The site on this target, a Nudix hydrolase domain-containing protein from Spirosomataceae, posed a problem of mixed chemistry. Its helices, strands and loops placed acidic and basic side chains among aromatic, aliphatic and proline surfaces, so a binder had to cover nonpolar patches while accommodating the polar groups beside them.

Target sequence: MTDNLQQEIARKYGNKIRVRVCGCLLKDGKILLLRHEGIGPKGHYWNVPGGQPEKGESLKKALLREFEEETHLNVKIGGLLCQREFIQPPLHAIEFYFEVSFLGGEAKLGSDPENVVILSQLKWFSEAEFEQIDPESKPDFLKEYIQFG

Starting minibinder, 82 residues: SEAYRLLRRMRFSRRIRRALRRAVREAKRRVADGESTEEAKARLTYVVFDAAYDSFDDVGLGYLIQALRNASLDELEELARR

Predicted starting complex, target first:
């Protein structure tokens, strides 16, 4: 039967820690967020650009790559703002949030892979606009670490 | 339920939907064979998580895991038929 497959999956993730790097890009008093459809109680979630490092790739190099892929922007990766953990078996994840500075280009939403949740929108949010997003539909904790002004 | 409502709003790829349908069928078979509903749903959650691992960020995966655990097996079967 399929017992071995299910047990293999449980063992596969039992010792894995998922790492993501995320970037808080502020420009002209606004933060750049990407809308993810089909996530959260409200059917969407706004998040900062980011992704998983590849083996052998530094966190800052991975974030630079993810920014180019998701937004087409030229950016500089700055200092670490904070980290977060998600421990919800089988998920065990650590996210690192970095300051990001604009260097050039025009933000354009990157292409979605065929097998992932579709990124539907890219938008610059003012502080007031960020505050108006439902807390469950944004990384609300970032308000303690970022400065809009 | 609230969990089922959340799952209905999530956008699943063909790969994830296929995994969900397979996992629901297996879960129902195991419950019919005497496995507890909780244990069968835990197995289902792992199978769907594996299929979804590269598709969602951590927030999305967290919501997925919680919703799969909190929705009833009947609700998950209904979801799989959509």

All structures and changes in binding described here were predicted, not measured. Each candidate was made from, and compared with, the best design so far, called the baseline. All edits were to the binder.

## Candidate 1: Y63N

Y63N, in helix 4, was strongly disfavored by the calculation. The tyrosine had rested on the target's G40 and P41, and the variant could not be placed reliably. A broad ring probably suited this glycine-proline loop better than a small polar amide.

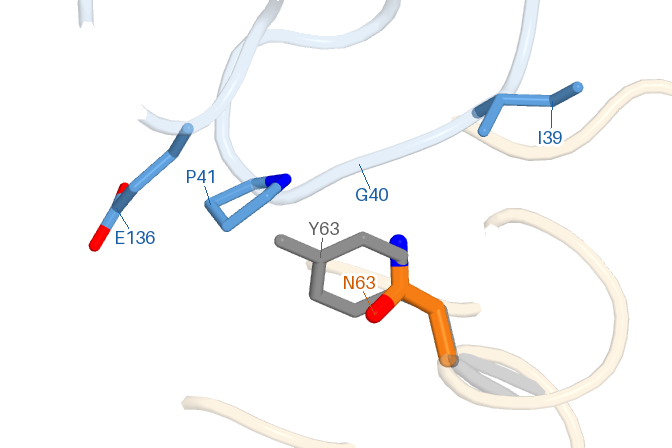
Y63N overlaid on the baseline pose near target G40 and P41, with the old side chain gray, the new one orange and target residues blue. In every panel, a dashed line is a polar contact in that particular model; the description keeps to bonds found in a majority of the models.

## Candidate 2: D50E and F56S

D50E in helix 3, with F56S in the following loop, gave a much poorer predicted binder. D50 had formed a salt bridge with target K12 and a hydrogen bond to Y13, while F56 covered target I39 and bonded to R18 through its backbone. No dependable pose emerged, and either edit could have contributed.

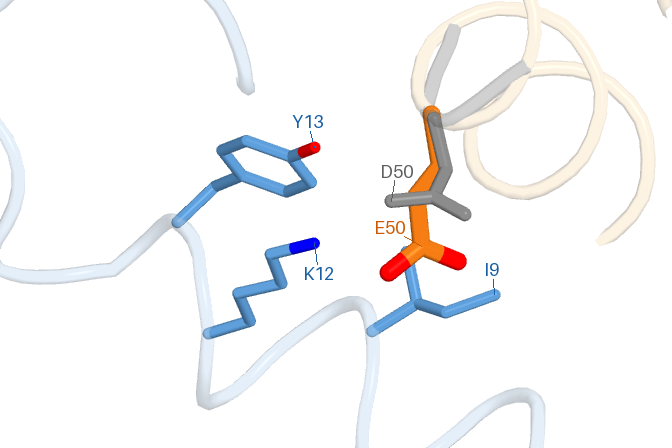
D50E overlaid on the baseline pose beside target I9, K12 and Y13.

## Candidate 3: M10T

M10T, in the loop after helix 1, was expected to hurt. Methionine had lain against target G38, which a short, branched threonine might not reach, although the variant's placement was too uncertain to tell.

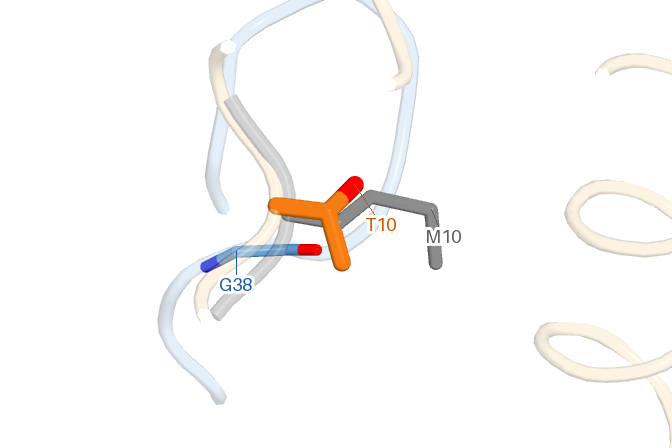
M10T overlaid on the baseline pose beside target G38.

## Candidate 4: D58N

D58N, in helix 4, gave a much better predicted binder and became the baseline. The aspartate had formed a salt bridge with target R18 but also sat close to the negatively charged E95. Asparagine hydrogen-bonded to both and stayed against target F86. Its neutral amide, which can both donate and accept hydrogen bonds, probably relieved the repulsion with little change in shape. Elsewhere, binder Y63 gained contact with target I39, and binder M10 lost its packing against G38.

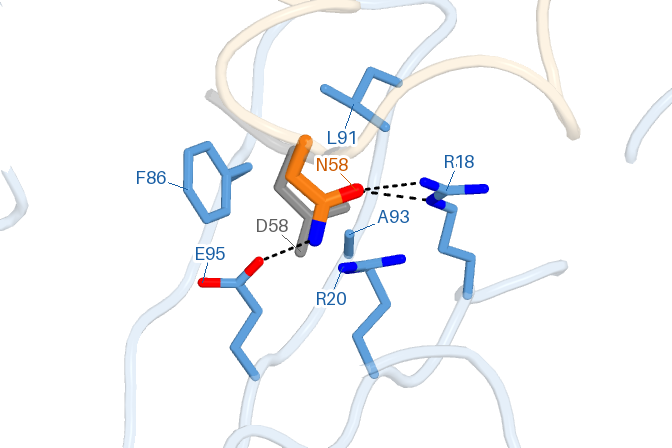
D58N among target R18, R20, F86 and E95.

## Candidate 5: L61S

L61S, in helix 4, was predicted to be neutral and was not kept. Leucine had contacted target R18 and L91, whereas serine only grazed V19 in a different binding pose. The contacts did not explain why this cost nothing.

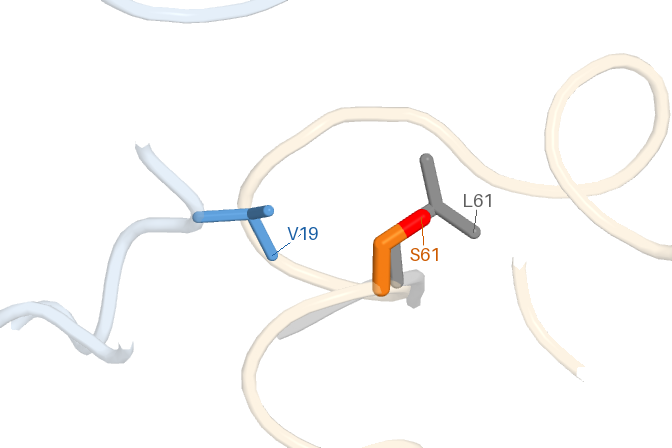
L61S near target V19, with the old binder overlaid on the new pose.

## Candidate 6: R43N and F49Q

R43N and F49Q, both in helix 3, were predicted to be highly deleterious together. Position 43 traded a salt bridge with target E8 for contact with I9. F49 had nestled against target Y13, P90 and L91, but glutamine only brushed the last two. Losing either the charge pair or the aromatic cover could have mattered.

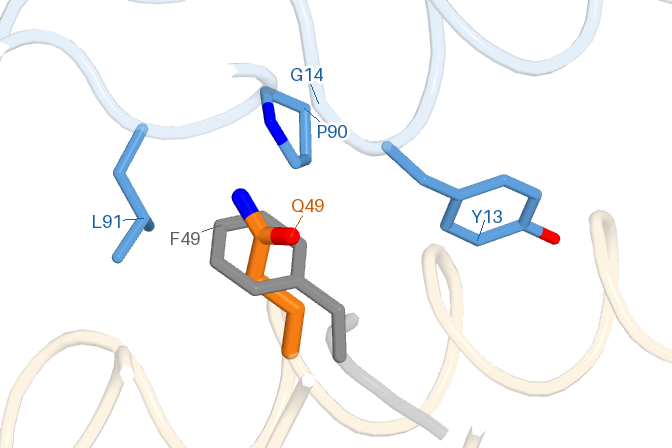
F49Q beside target Y13, P90 and L91.

## Candidate 7: N58S and G60A

The calculation strongly disfavored N58S with G60A, both in helix 4, and found no reliable pose. Serine was perhaps too short to link target R18 and E95 as asparagine had. Alanine also added a methyl group where glycine had skimmed target I39, so the cause remained unresolved.

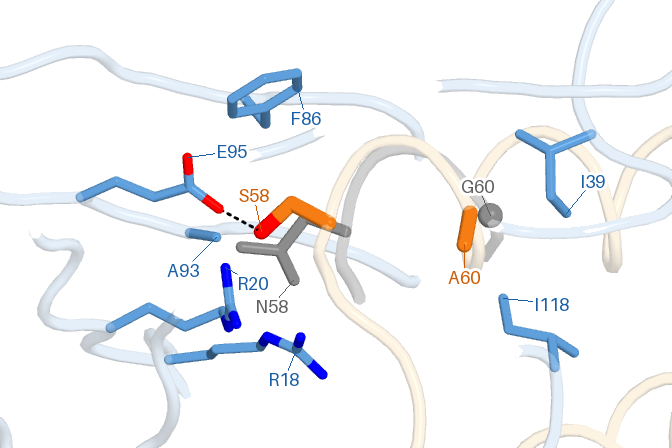
N58S and G60A with target R18, I39, F86 and E95.

## Candidate 8: E39R and G62N

E39R in helix 3 and G62N in helix 4 made a poorer predicted binder. Position 39 lost only a faint contact with target L5, while position 62 lost a backbone hydrogen bond to target Q88. A side chain may have hindered glycine's close approach, but neither edit was tested alone.

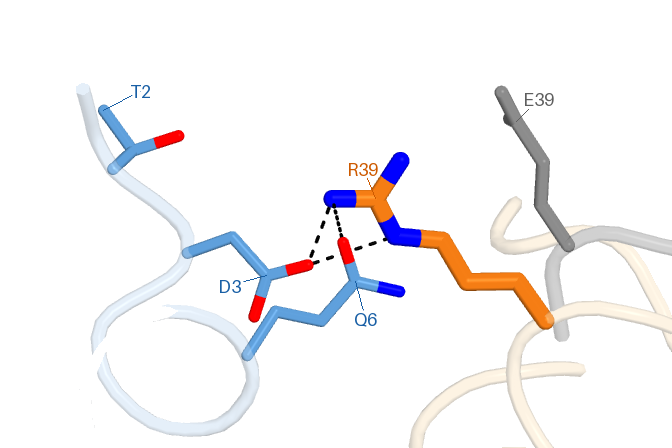
E39R near target T2, D3 and Q6.

## Candidate 9: F49Y and N58H

Combining F49Y with N58H was expected to hurt considerably. Y49 kept contact with target P90 and L91 but lost Y13. H58 fitted against target F86, L91 and A93 and still hydrogen-bonded to E95, but no longer to R18. The added packing may have been a poor exchange for that bond.

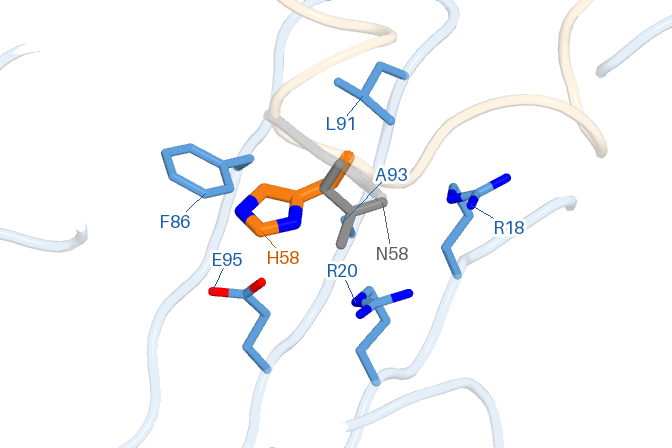
N58H among target R18, F86, L91, A93 and E95.

## Candidate 10: D50N and R69Q

D50N with the helix 4 edit R69Q yielded a far poorer predicted binder, with no trustworthy pose. In this baseline, D50 only lightly touched target Y13, and R69 hydrogen-bonded to the backbone of target P89. Both edits removed a charge, and glutamine also had less reach than arginine, but their effects could not be separated.

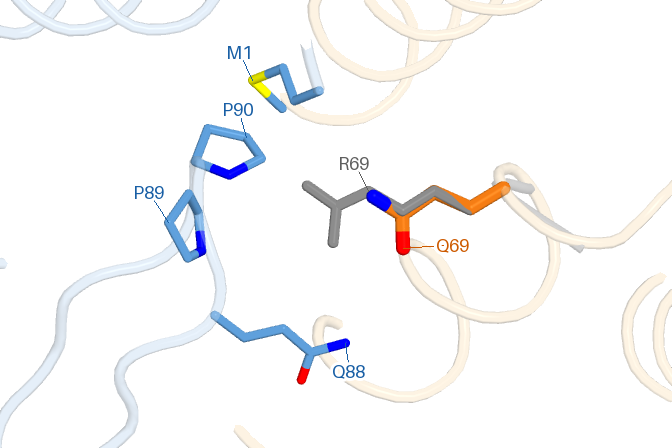
R69Q overlaid on the baseline pose near target Q88, P89 and P90.

## Candidate 11: E39Y and L61E

E39Y with L61E was heavily disfavored by the calculation. The binder adopted another pose, with Y39 against target L80 and L81, and E61 grazing V19 instead of covering R18 and L91. Serine at 61 had lost the same contacts without penalty, so the added charge or the tyrosine seemed a likelier cause than lost leucine packing.

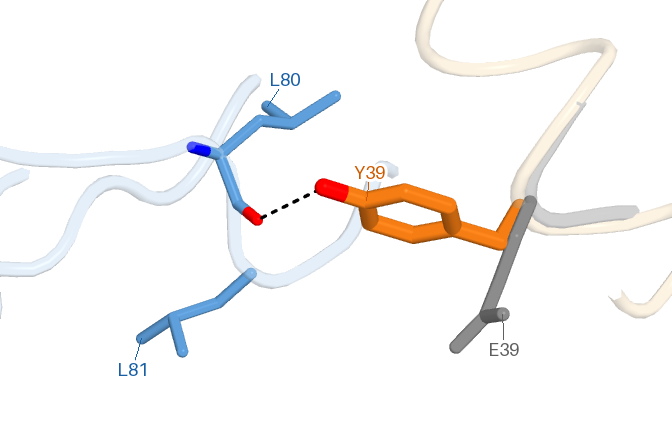
E39Y beside target L80 and L81, with the old binder overlaid on the new pose.

## Candidate 12: E39D

E39D was expected to make little difference, and the baseline stood. Glutamate had scarcely reached target L5, and aspartate made similarly marginal contacts with M1, T2 and L5. Shortening a peripheral side chain while keeping its charge apparently disturbed little.

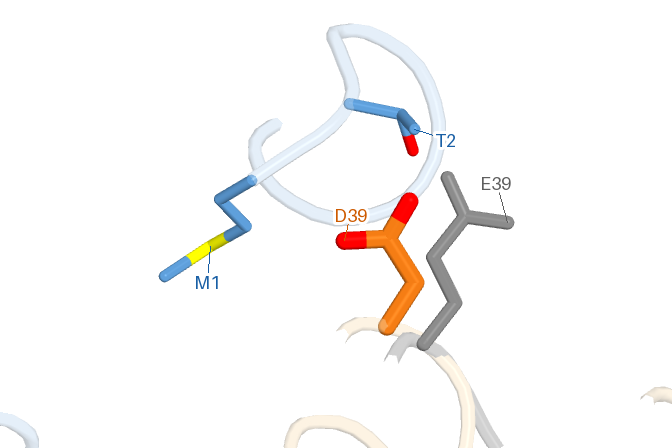
E39D near target M1 and T2.

## Candidate 13: N58E

N58E was predicted to be severely deleterious. The variant had no well-defined pose, but the amide linking target R18 and E95 had become a longer, negative side chain. Renewed repulsion from E95 was a plausible cause, consistent with the earlier gain on replacing aspartate.

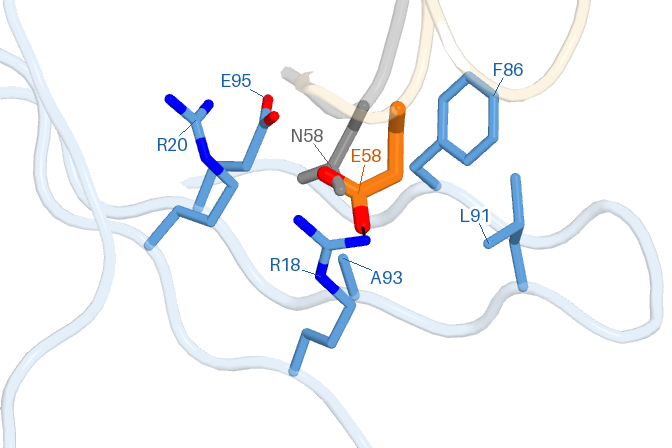
N58E among target R18, R20, F86 and E95.

## Candidate 14: A42E and R82Q

A42E in helix 3 and R82Q at the C terminus were favored by the calculation, and both entered the baseline. Position 42 exchanged a slight contact with target L5 for one with Q6, and position 82 had no consistent partner before or after. Elsewhere, binder R11 gained packing against target V116, as did binder R43 and Y46 against Q6. The benefit may have been indirect, perhaps through the more negative overall charge, and could not be assigned to either edit.

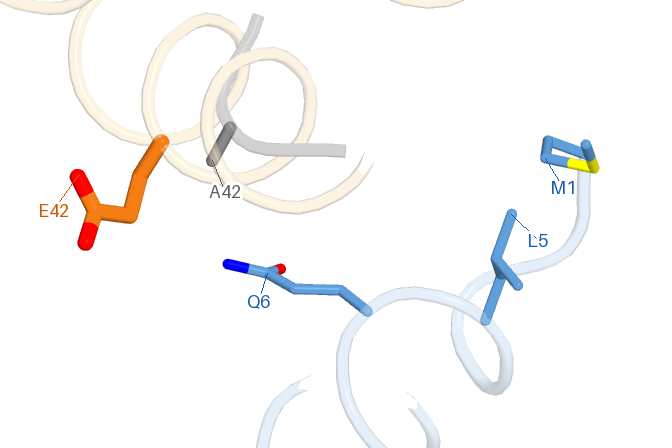
A42E near target M1, L5 and Q6.

## Candidate 15: F49Y

F49Y alone was predicted to be neutral and was not carried forward. Tyrosine again retained target P90 and L91 while losing Y13, suggesting that either ring could serve. Although the baseline had changed, this pointed to N58H as the main liability in candidate 9.

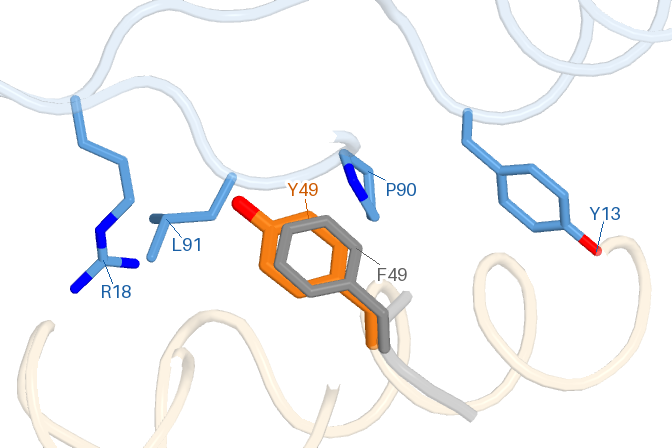
F49Y beside target Y13, R18, P90 and L91.

## Candidate 16: D50E

On its own, D50E produced a poorer predicted binder. In this baseline, aspartate lay against target I9 and Y13, paired with K12 and hydrogen-bonded to Y13. Glutamate still touched Y13 but lost the other interactions, pairing with target K16 instead. With charge unchanged, the extra methylene probably spoiled the fit.

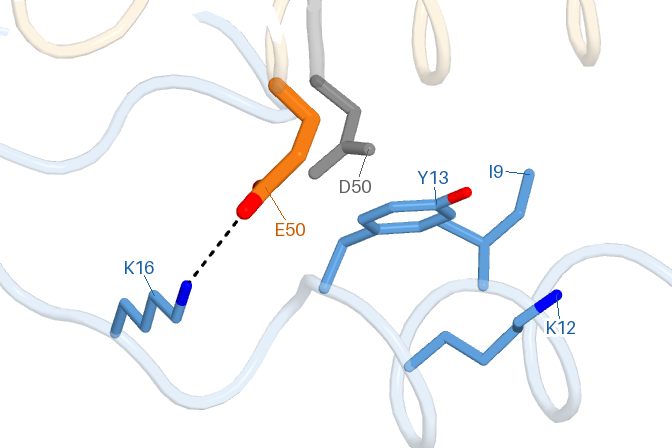
D50E with target I9, K12, Y13 and K16.

## Candidate 17: R69F

R69F was expected to hurt badly. Arginine had donated a hydrogen bond to the backbone of target P89, which phenylalanine could not do, and the ring found no lasting contact. Binder L6 also lost its packing against target G40 and P41, so the bond may have helped seat the wider interface.

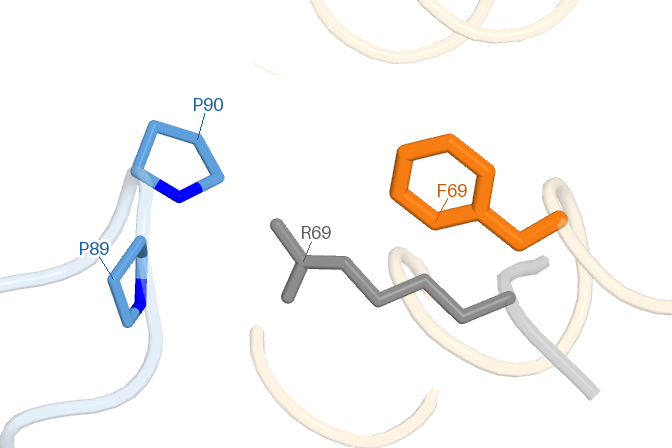
R69F near target P89 and P90.

## Candidate 18: R43W and Y53E

R43W and Y53E, both in helix 3, were sharply disfavored by the calculation. R43 had contacted target Q6, and Y53 had lain against target Y13 and R18. The pose shifted, leaving W43 just touching target L80 and E53 bonded to the target backbone from G56 to S58. Either the added bulk or the lost tyrosine ring could have displaced the helix.

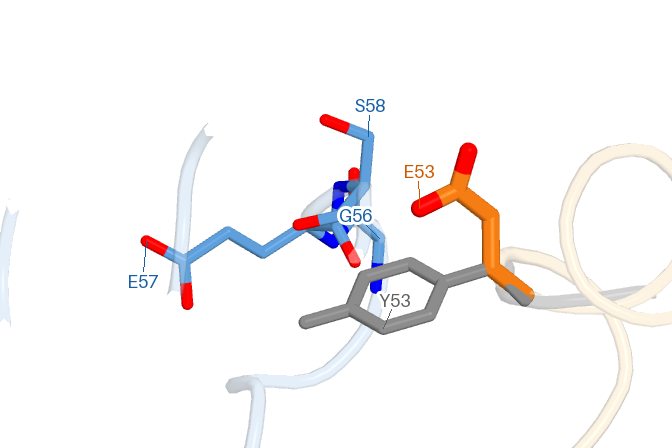
Y53E beside target G56, E57 and S58, with the old binder overlaid on the new pose.

## The resulting design

Candidate 14 was the best overall. It carried D58N, A42E and R82Q and was a much better predicted binder than the start, with a confidently modelled interface.

Final sequence: SEAYRLLRRMRFSRRIRRALRRAVREAKRRVADGESTEEAKERLTYVVFDAAYDSFDNVGLGYLIQALRNASLDELEELARQ

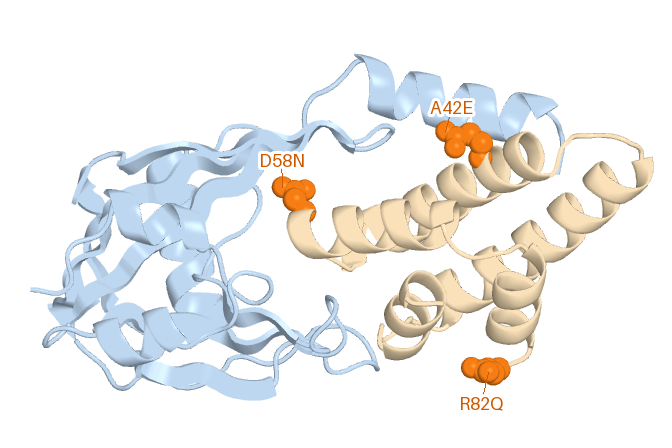
The final complex, with the target pale blue, the binder pale orange and side chains that differ from the start as orange spheres.

## What the predictions favored

The clearest preference was for asparagine at binder position 58, a compact neutral amide bridging target R18 and E95. Both acids were strongly disfavored there, as were serine and histidine within paired edits.

Single edits also supported tyrosine at 63 against the target's glycine-proline loop, a short acid at 50 for target K12 and Y13, arginine at 69 for the target's P89 backbone, and methionine over threonine at 10. Position 49 accepted phenylalanine or tyrosine over target P90 and L91. Paired edits gave weaker support for keeping binder R43, the rings of Y53 and F56, and the small G62. Binder E42 and Q82 were favored as a pair, while aspartate at 39 and serine at 61 offered no predicted gain.

Overall, the predictions favored avoiding negative charge beside target E95, small polar replacements for interface rings, and changes in length or chemistry that broke well-placed hydrogen bonds.